Nanobody edits against an HTH gntR-type domain-containing protein

The target, an HTH gntR-type domain-containing protein from Actinomycetes (possibly one domain of it): MEWDPLRSRWEQVHEVITARIRAGTYPPGQRIPSLLDIQAEFGIANVTARKVLVKLREDGLVVSPPGMGTFVVRELPPETD

The starting binder, a 120-residue nanobody: EVQLVESGGGLVQPGGSLTLSCAASGSTFSSLWMAWYRQAPGKKRELVAEIYNDGRTFYMDSVKGRFTISRDNAKNSVYLQMNSLRAEDTAVYYCAALEFESPGYATAHWGQGTLVTVSS

Structure prediction before any mutation:
Amino acid sequence: MEWDPLRSRWEQVHEVITARIRAGTYPPGQRIPSLLDIQAEFGIANVTARKVLVKLREDGLVVSPPGMGTFVVRELPPETD
Amino acid sequence: EVQLVESGGGLVQPGGSLTLSCAASGSTFSSLWMAWYRQAPGKKRELVAEIYNDGRTFYMDSVKGRFTISRDNAKNSVYLQMNSLRAEDTAVYYCAALEFESPGYATAHWGQGTLVTVSS
């Protein structure tokens, strides 16, 4: 992934994962990569990867049941942008 | 409510095999994501294997080629075939399920656990 130096890294990773969810790369009901997987794929710090997961939950795209990881919701909300 | 009951745990020698079973009730089994987790003494619970409602499976690296997760929707059951067992596989094994109740909500379900001990 090529970084845009004018934007934060967490925002750019959030965009990538959001696009994967909306394209069906991570289908509804499927586990997305873990916090550690996100850190390893994108070469970002733990705090940065946590921001990505927080934003995905705030967007209504994923659920994170305790102890199980993070999953795409069964019905995606409409795009707002 | 989904209820999960594990069975098949026990004492086995290194290199041995064991099959764990998990019977599910209280929901449409064929729509559930199912998994096996394990917790060794003093360690955090970790994902071992998962199986989706469409039959796709994924495994942690340390068990690939040795463990097989499968499901039988007619019997409302998920299985973990464990081969070539090692001492580090000693743990309490938990069946898990994820039920999506509505958009944006999912409920996690856990079994009581079954102990697997690998020792000579």
């Amino acid at each position: 992934m090529e970084w845009d130096p004018l934007r934060s890294r967490w925002e750019q990773v959030h965009e990538v994962i959001t696009a994967r969810i909306r394209a069906g790369t991570y289908p509804p009901g499927q586990r997305i990569p873990s916090l550690l997987d996100i850190q390893a794929e994108f070469g970002i710090a733990n705090v940065t990867a946590r921001k990505v997961l927080v934003k995905l939950r705030e967007d209504g795209l994923v659920v994170s049941p305790p102890g199980m990881g993070t999953f795409v919701v069964r019905e995606l909300p409409p795009e707002t942008d | 409510e989904v209820q999960l009951v594990e069975s098949g745990g026990g004492l086995v020698q290194p290199g041995g095999s064991l099959t764990l079973s998990c019977a599910a009730s209280g929901s449409t089994f064929s729509s559930l994501w199912m998994a096996w987790y394990r917790q060794a003494p003093g360690k955090k619970r970790e994902l071992v294997a998962e199986i989706y409602n469409d039959g796709r499976t994924f495994y942690m690296d340390s068990v690939k080629g040795r463990f097989t997760i499968s499901r039988d929707n007619a019997k409302n059951s998920v299985y973990l075939q464990m081969n070539s067992l090692r001492a580090e596989d000693t743990a309490v094994y938990y069946c898990a399920a994820l039920e999506f109740e509505s958009p944006g909500y999912a409920t996690a379900h856990w079994g009581q656990g079954t102990l697997v001990t690998v020792s000579s």

Residues are numbered sequentially along each chain, not by an antibody scheme. The site lies in target loops and comprises P27, G29, Q30, R31, V63, P65 to M68, and F71 to E75. The binder meets it with all three variable loops (CDR1, CDR2 and CDR3) and with framework residues Y37 and W110.

All structures and binding changes here are computed, not measured in a laboratory. Each mutant is made from and compared with the baseline, meaning the best design so far.

Q: Binder F100, in CDR3, rests against target G29, V63, V73 and R74. After F100→N, how well does the nanobody bind?

A: Less well than before, by prediction, so F100 stays. The mutant has no reliable pose from which to read contacts. A small polar amide probably cannot cover this largely nonpolar patch as a phenyl ring does.

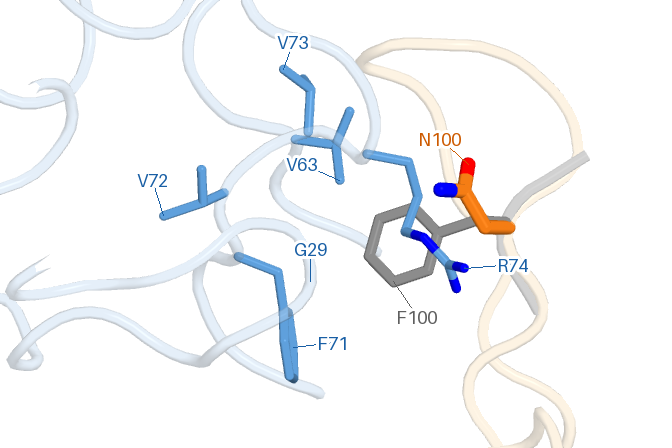
F100→N laid onto the baseline pose, with the old side chain gray, the new one orange, and target G29, V63 and F71 to R74 blue. Here and below, any dashes link polar atoms that lie close in one sampled model; the discussion ignores those that don't recur across predictions.

Q: Binder Y52, in CDR2, lies against target Q30 and hydrogen-bonds to the backbone of target R31, while P103, in CDR3, touches target E75. Does pairing Y52→H with P103→H compromise binding?

A: Yes, predicted binding is compromised, and neither edit is kept. The mutant's placement is uncertain. Histidine may lack tyrosine's reach, or losing proline may loosen CDR3, but the effects cannot be separated.

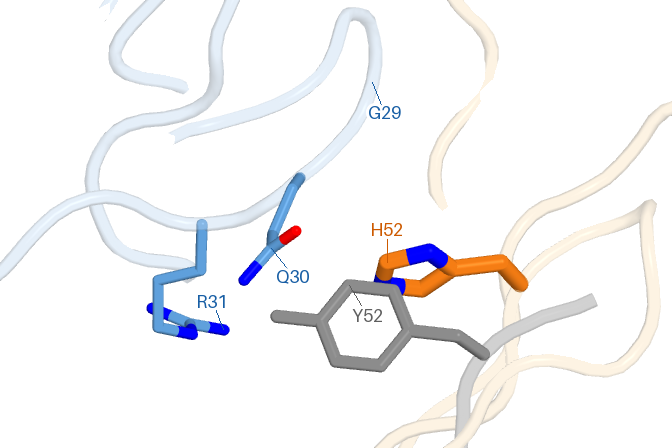
Y52→H beside target G29, Q30 and R31.

Q: Binder E50, in CDR2, forms a salt bridge with target R31, and binder F100 covers the patch around target V63 and V73. Could E50→M with F100→I boost affinity?

A: No, predicted affinity falls sharply, and the baseline stands. No dependable pose emerges. Methionine has no charge to pair with arginine, and isoleucine lacks a broad aromatic face, so either edit or both could be responsible.

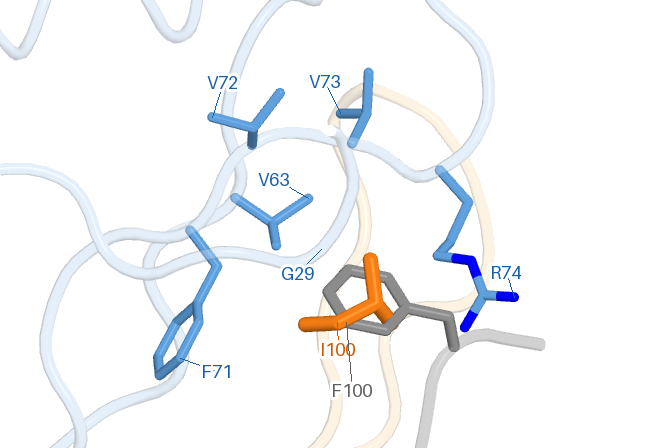
F100→I overlaid on the baseline pose, among target G29, V63 and F71 to R74.

Q: If Y52→R replaces the binder tyrosine that contacts target Q30 and the R31 backbone, does the binder hold on any differently?

A: Yes, it is predicted to lose much of its hold, so Y52 remains. The new contacts are unresolved. Arginine removes the ring and brings a positive charge near target R31, which may repel it.

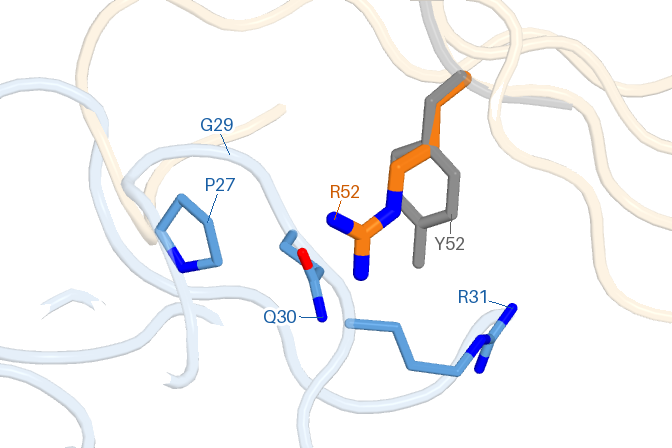
Y52→R overlaid on the baseline pose, near target P27, G29, Q30 and R31.

Q: Binder R56, in CDR2, hydrogen-bonds to target Q30. How well does the R56→S mutant bind?

A: It is expected to bind less well, and the edit is dropped. It cannot be placed with confidence, but serine is probably too short to reach target Q30.

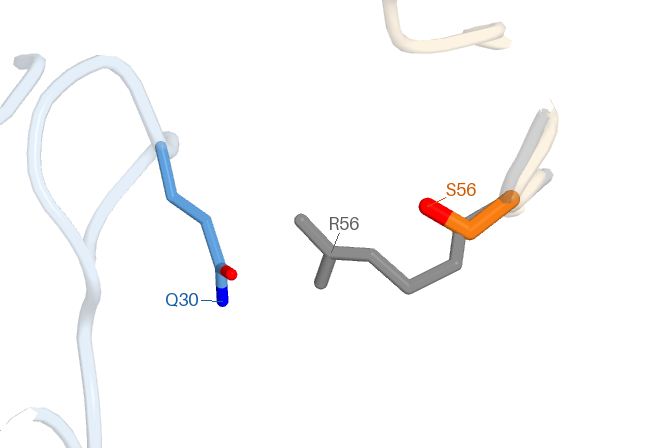
R56→S overlaid on the baseline pose, with target Q30.

Q: Y52→D puts an acid where the binder's tyrosine meets target Q30 and the R31 backbone. Is binding compromised?

A: Yes, computed binding weakens, and the tyrosine stays. The pose is again uncertain. Since both charges fare poorly here, the position probably depends on tyrosine's shape and hydrogen bond.

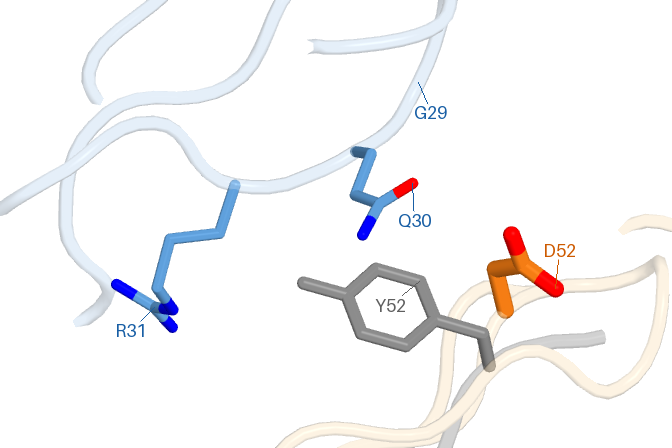
Y52→D with target G29, Q30 and R31.

Q: Binder E50 pairs with target R31, and A108, in CDR3, sits against target M68. Could E50→D with A108→F strengthen binding?

A: No, the pair reduces predicted binding and is set aside. Without a trustworthy pose, the cause stays open: the shorter acid may reach target R31 poorly, or the bulky ring may crowd target M68.

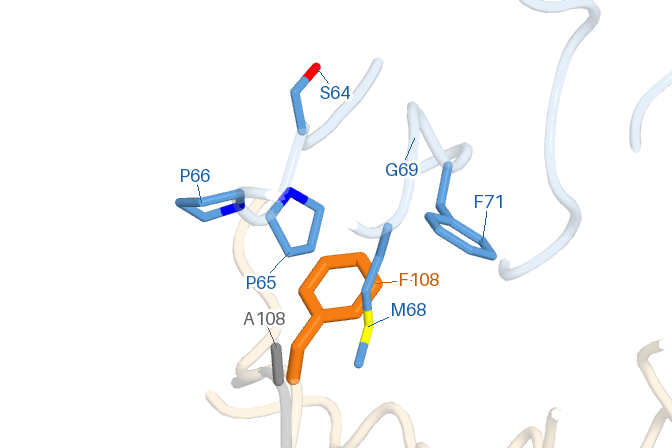
A108→F overlaid on the baseline pose, near target P65, P66, M68 and F71.

Q: Binder W33, in CDR1, lies against target M68 and F71. With W33→Y swapped in, does the binder's hold change?

A: Yes, it is predicted to hold on better, and this mutant becomes the baseline. Y33 touches the same target residues, so the contacts do not explain the gain. A smaller ring with a hydroxyl may better suit a nonpolar patch bordered by target R31.

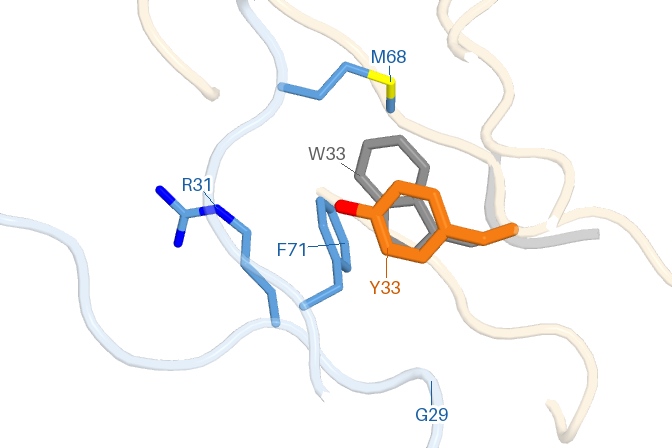
W33→Y among target G29, R31, M68 and F71.

Q: Binder G104, in CDR3, only grazes target V63 and V73. After G104→Y, how well does the nanobody bind?

A: Far less well, according to the prediction, so the baseline is unchanged. No reliable pose is available to explain the loss. In this sequence, a large ring in place of flexible glycine may disturb the loop.

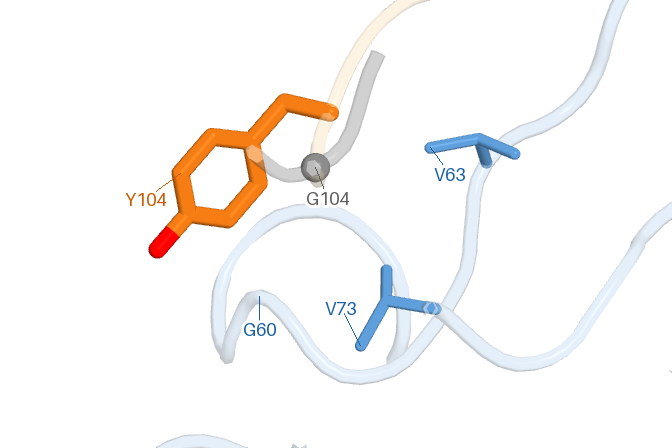
G104→Y near target G60, V63 and V73.

Q: In the current baseline, binder E50 and F58, both in CDR2, make only slight contact with target R31. Does E50→Q with F58→L compromise binding?

A: Yes, modelled binding suffers badly, and both edits are discarded. The pose is unresolved. Losing the negative charge near target R31 is a plausible cause, although the leucine could also contribute.

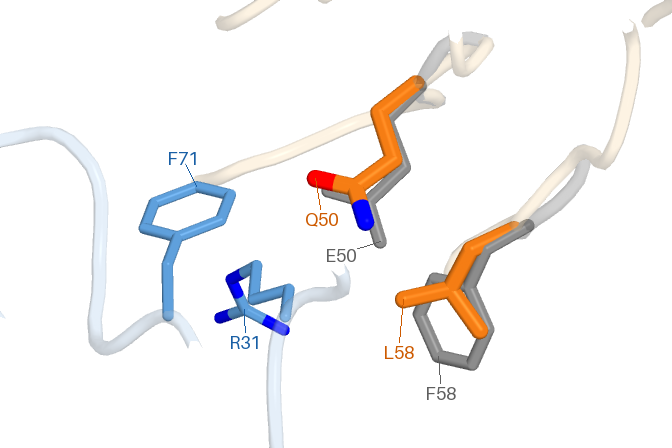
E50→Q and F58→L overlaid on the baseline pose, with target R31 and F71.

Q: Could F58→D, replacing the binder ring that brushes target R31, boost affinity?

A: Yes, predicted affinity rises, and D58 joins Y33 in the baseline. The aspartate makes no consistent target contact, so no direct bond explains this. Extra negative charge in the neighbourhood of target R31 may help from a distance.

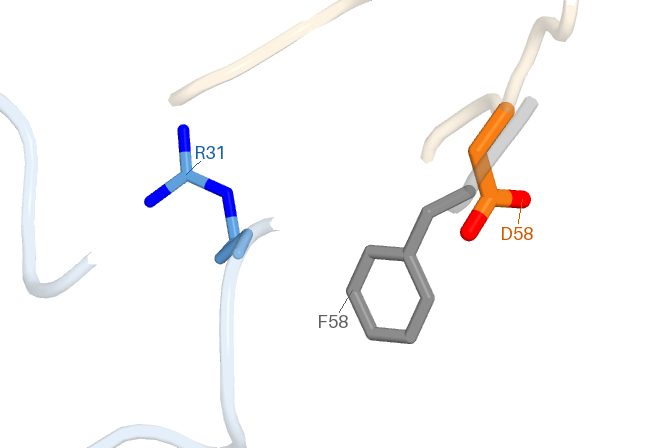
F58→D with target R31.

Q: Binder Y52 still contacts target Q30 and the R31 backbone. If Y52→R goes into the baseline carrying Y33 and D58, is the hold any different?

A: Yes, the predicted hold is far weaker, and the edit is rejected. No convincing pose appears. The added acid at binder position 58 apparently does not make arginine an acceptable substitute for tyrosine.

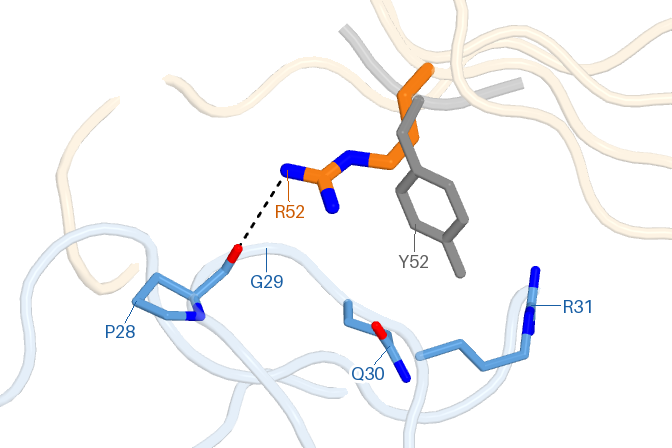
Y52→R beside target P28, G29, Q30 and R31.

Q: Binder G104 still skims target V63 and V73. How well does this baseline bind after G104→Y?

A: About as well as before, by prediction, so the edit is not adopted here. Y104 rests on target E75. Binder F100 gains packing against target V63 and V73, binder P103 gains a backbone-to-backbone hydrogen bond with target R74, and binder A106 loses contact with target V63. These changes may offset one another. The same edit was very costly before F58→D, so its effect seems to depend on the rest of the binder.

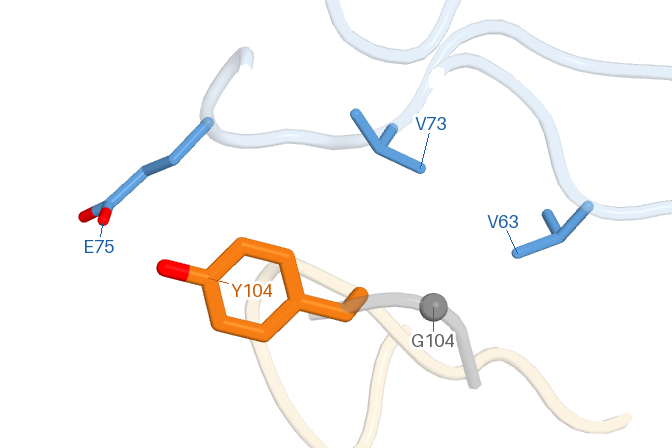
G104→Y with target V63, V73 and E75.

Q: Binder N53, in CDR2, scarcely reaches target R74. Does N53→D compromise binding?

A: No, predicted binding is intact but no better, so N53 stays. D53 forms a salt bridge with target R74. The attraction may only repay the cost of drawing both charges away from water.

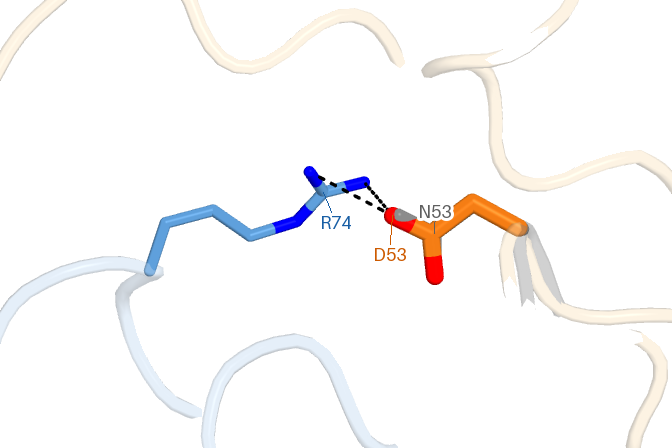
N53→D beside target R74.

Q: Binder S31, in CDR1, makes a backbone hydrogen bond to target R74, and binder G104 lightly touches target V63 and V73. Could S31→D with G104→Y boost affinity?

A: Yes, computed binding improves, and both edits enter the baseline. D31 keeps the backbone bond, while Y104 lies against target E75 and hydrogen-bonds to it. Binder F100, P103 and A106 change contacts as they do with G104→Y alone. Because that edit alone is neutral on the same baseline, S31→D appears to tip the balance, by itself or together with Y104, perhaps through attraction to target R74.

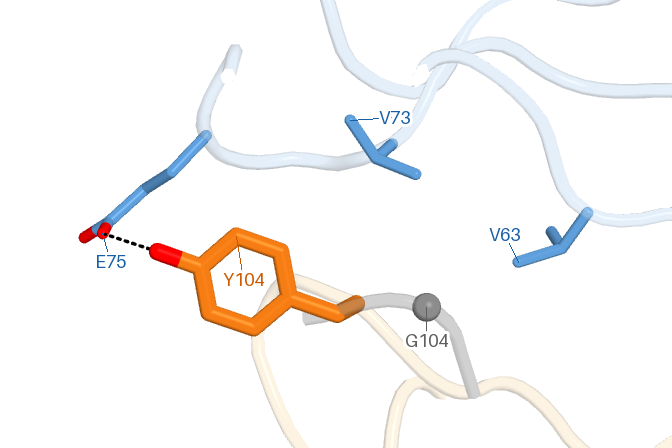
G104→Y near target V63, V73 and E75.

Q: Binder Y52 leans on target Q30 and bonds to the target R31 backbone. With Y52→F, does the binder hold on any differently?

A: Yes, it is predicted to hold less well, so tyrosine is retained. F52 still lies against target Q30, but the hydrogen bond is gone. The two side chains differ only by a hydroxyl, which suggests that this bond matters.

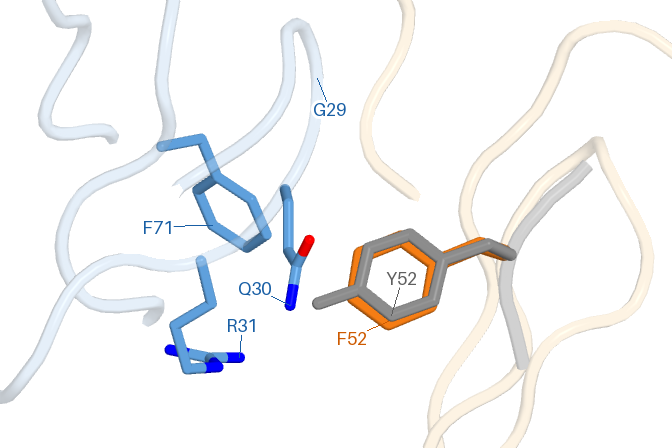
Y52→F among target G29, Q30, R31 and F71.

The best design overall carries S31→D, W33→Y, F58→D and G104→Y: EVQLVESGGGLVQPGGSLTLSCAASGSTFSDLYMAWYRQAPGKKRELVAEIYNDGRTDYMDSVKGRFTISRDNAKNSVYLQMNSLRAEDTAVYYCAALEFESPYYATAHWGQGTLVTVSS

Its predicted binding is far better than that of the starting design, and its interface is modelled with moderate confidence.

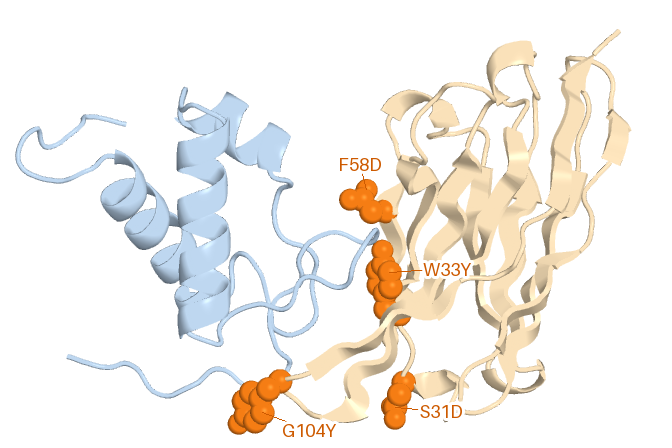
The whole final complex, with the target pale blue, the binder pale orange, and side chains that differ from the start as orange spheres.

Against this target, the predictions favor nonpolar cover for two patches. Binder Y33, L98, A108 and W110 gather around target M68, with Y33 and L98 also touching target F71, while the ring of binder F100 covers target G29, V63, V73 and R74. The roles of binder L98 and W110 rest on modelled contacts alone, since neither is edited.

Around target Q30 and R31, they favor well-placed polar groups. Binder E50 supplies a salt bridge to target R31, and binder Y33 and Y37 add hydrogen bonds. Position 52 does best with both tyrosine's ring and its hydroxyl, position 56 with a long hydrogen-bond donor, and position 58 with an acid, even without steady contact. Near target R74 and E75, they favor binder D31 together with Y104, alongside P103.

The predictions disfavor replacing binder Y52, above all with arginine, and putting small polar residues at positions 56 or 100. Every mutant that alters binder E50 also fares worse, though each carries a second edit. A new contact is not enough reason to keep an edit, as the salt bridge from binder D53 brings no predicted gain.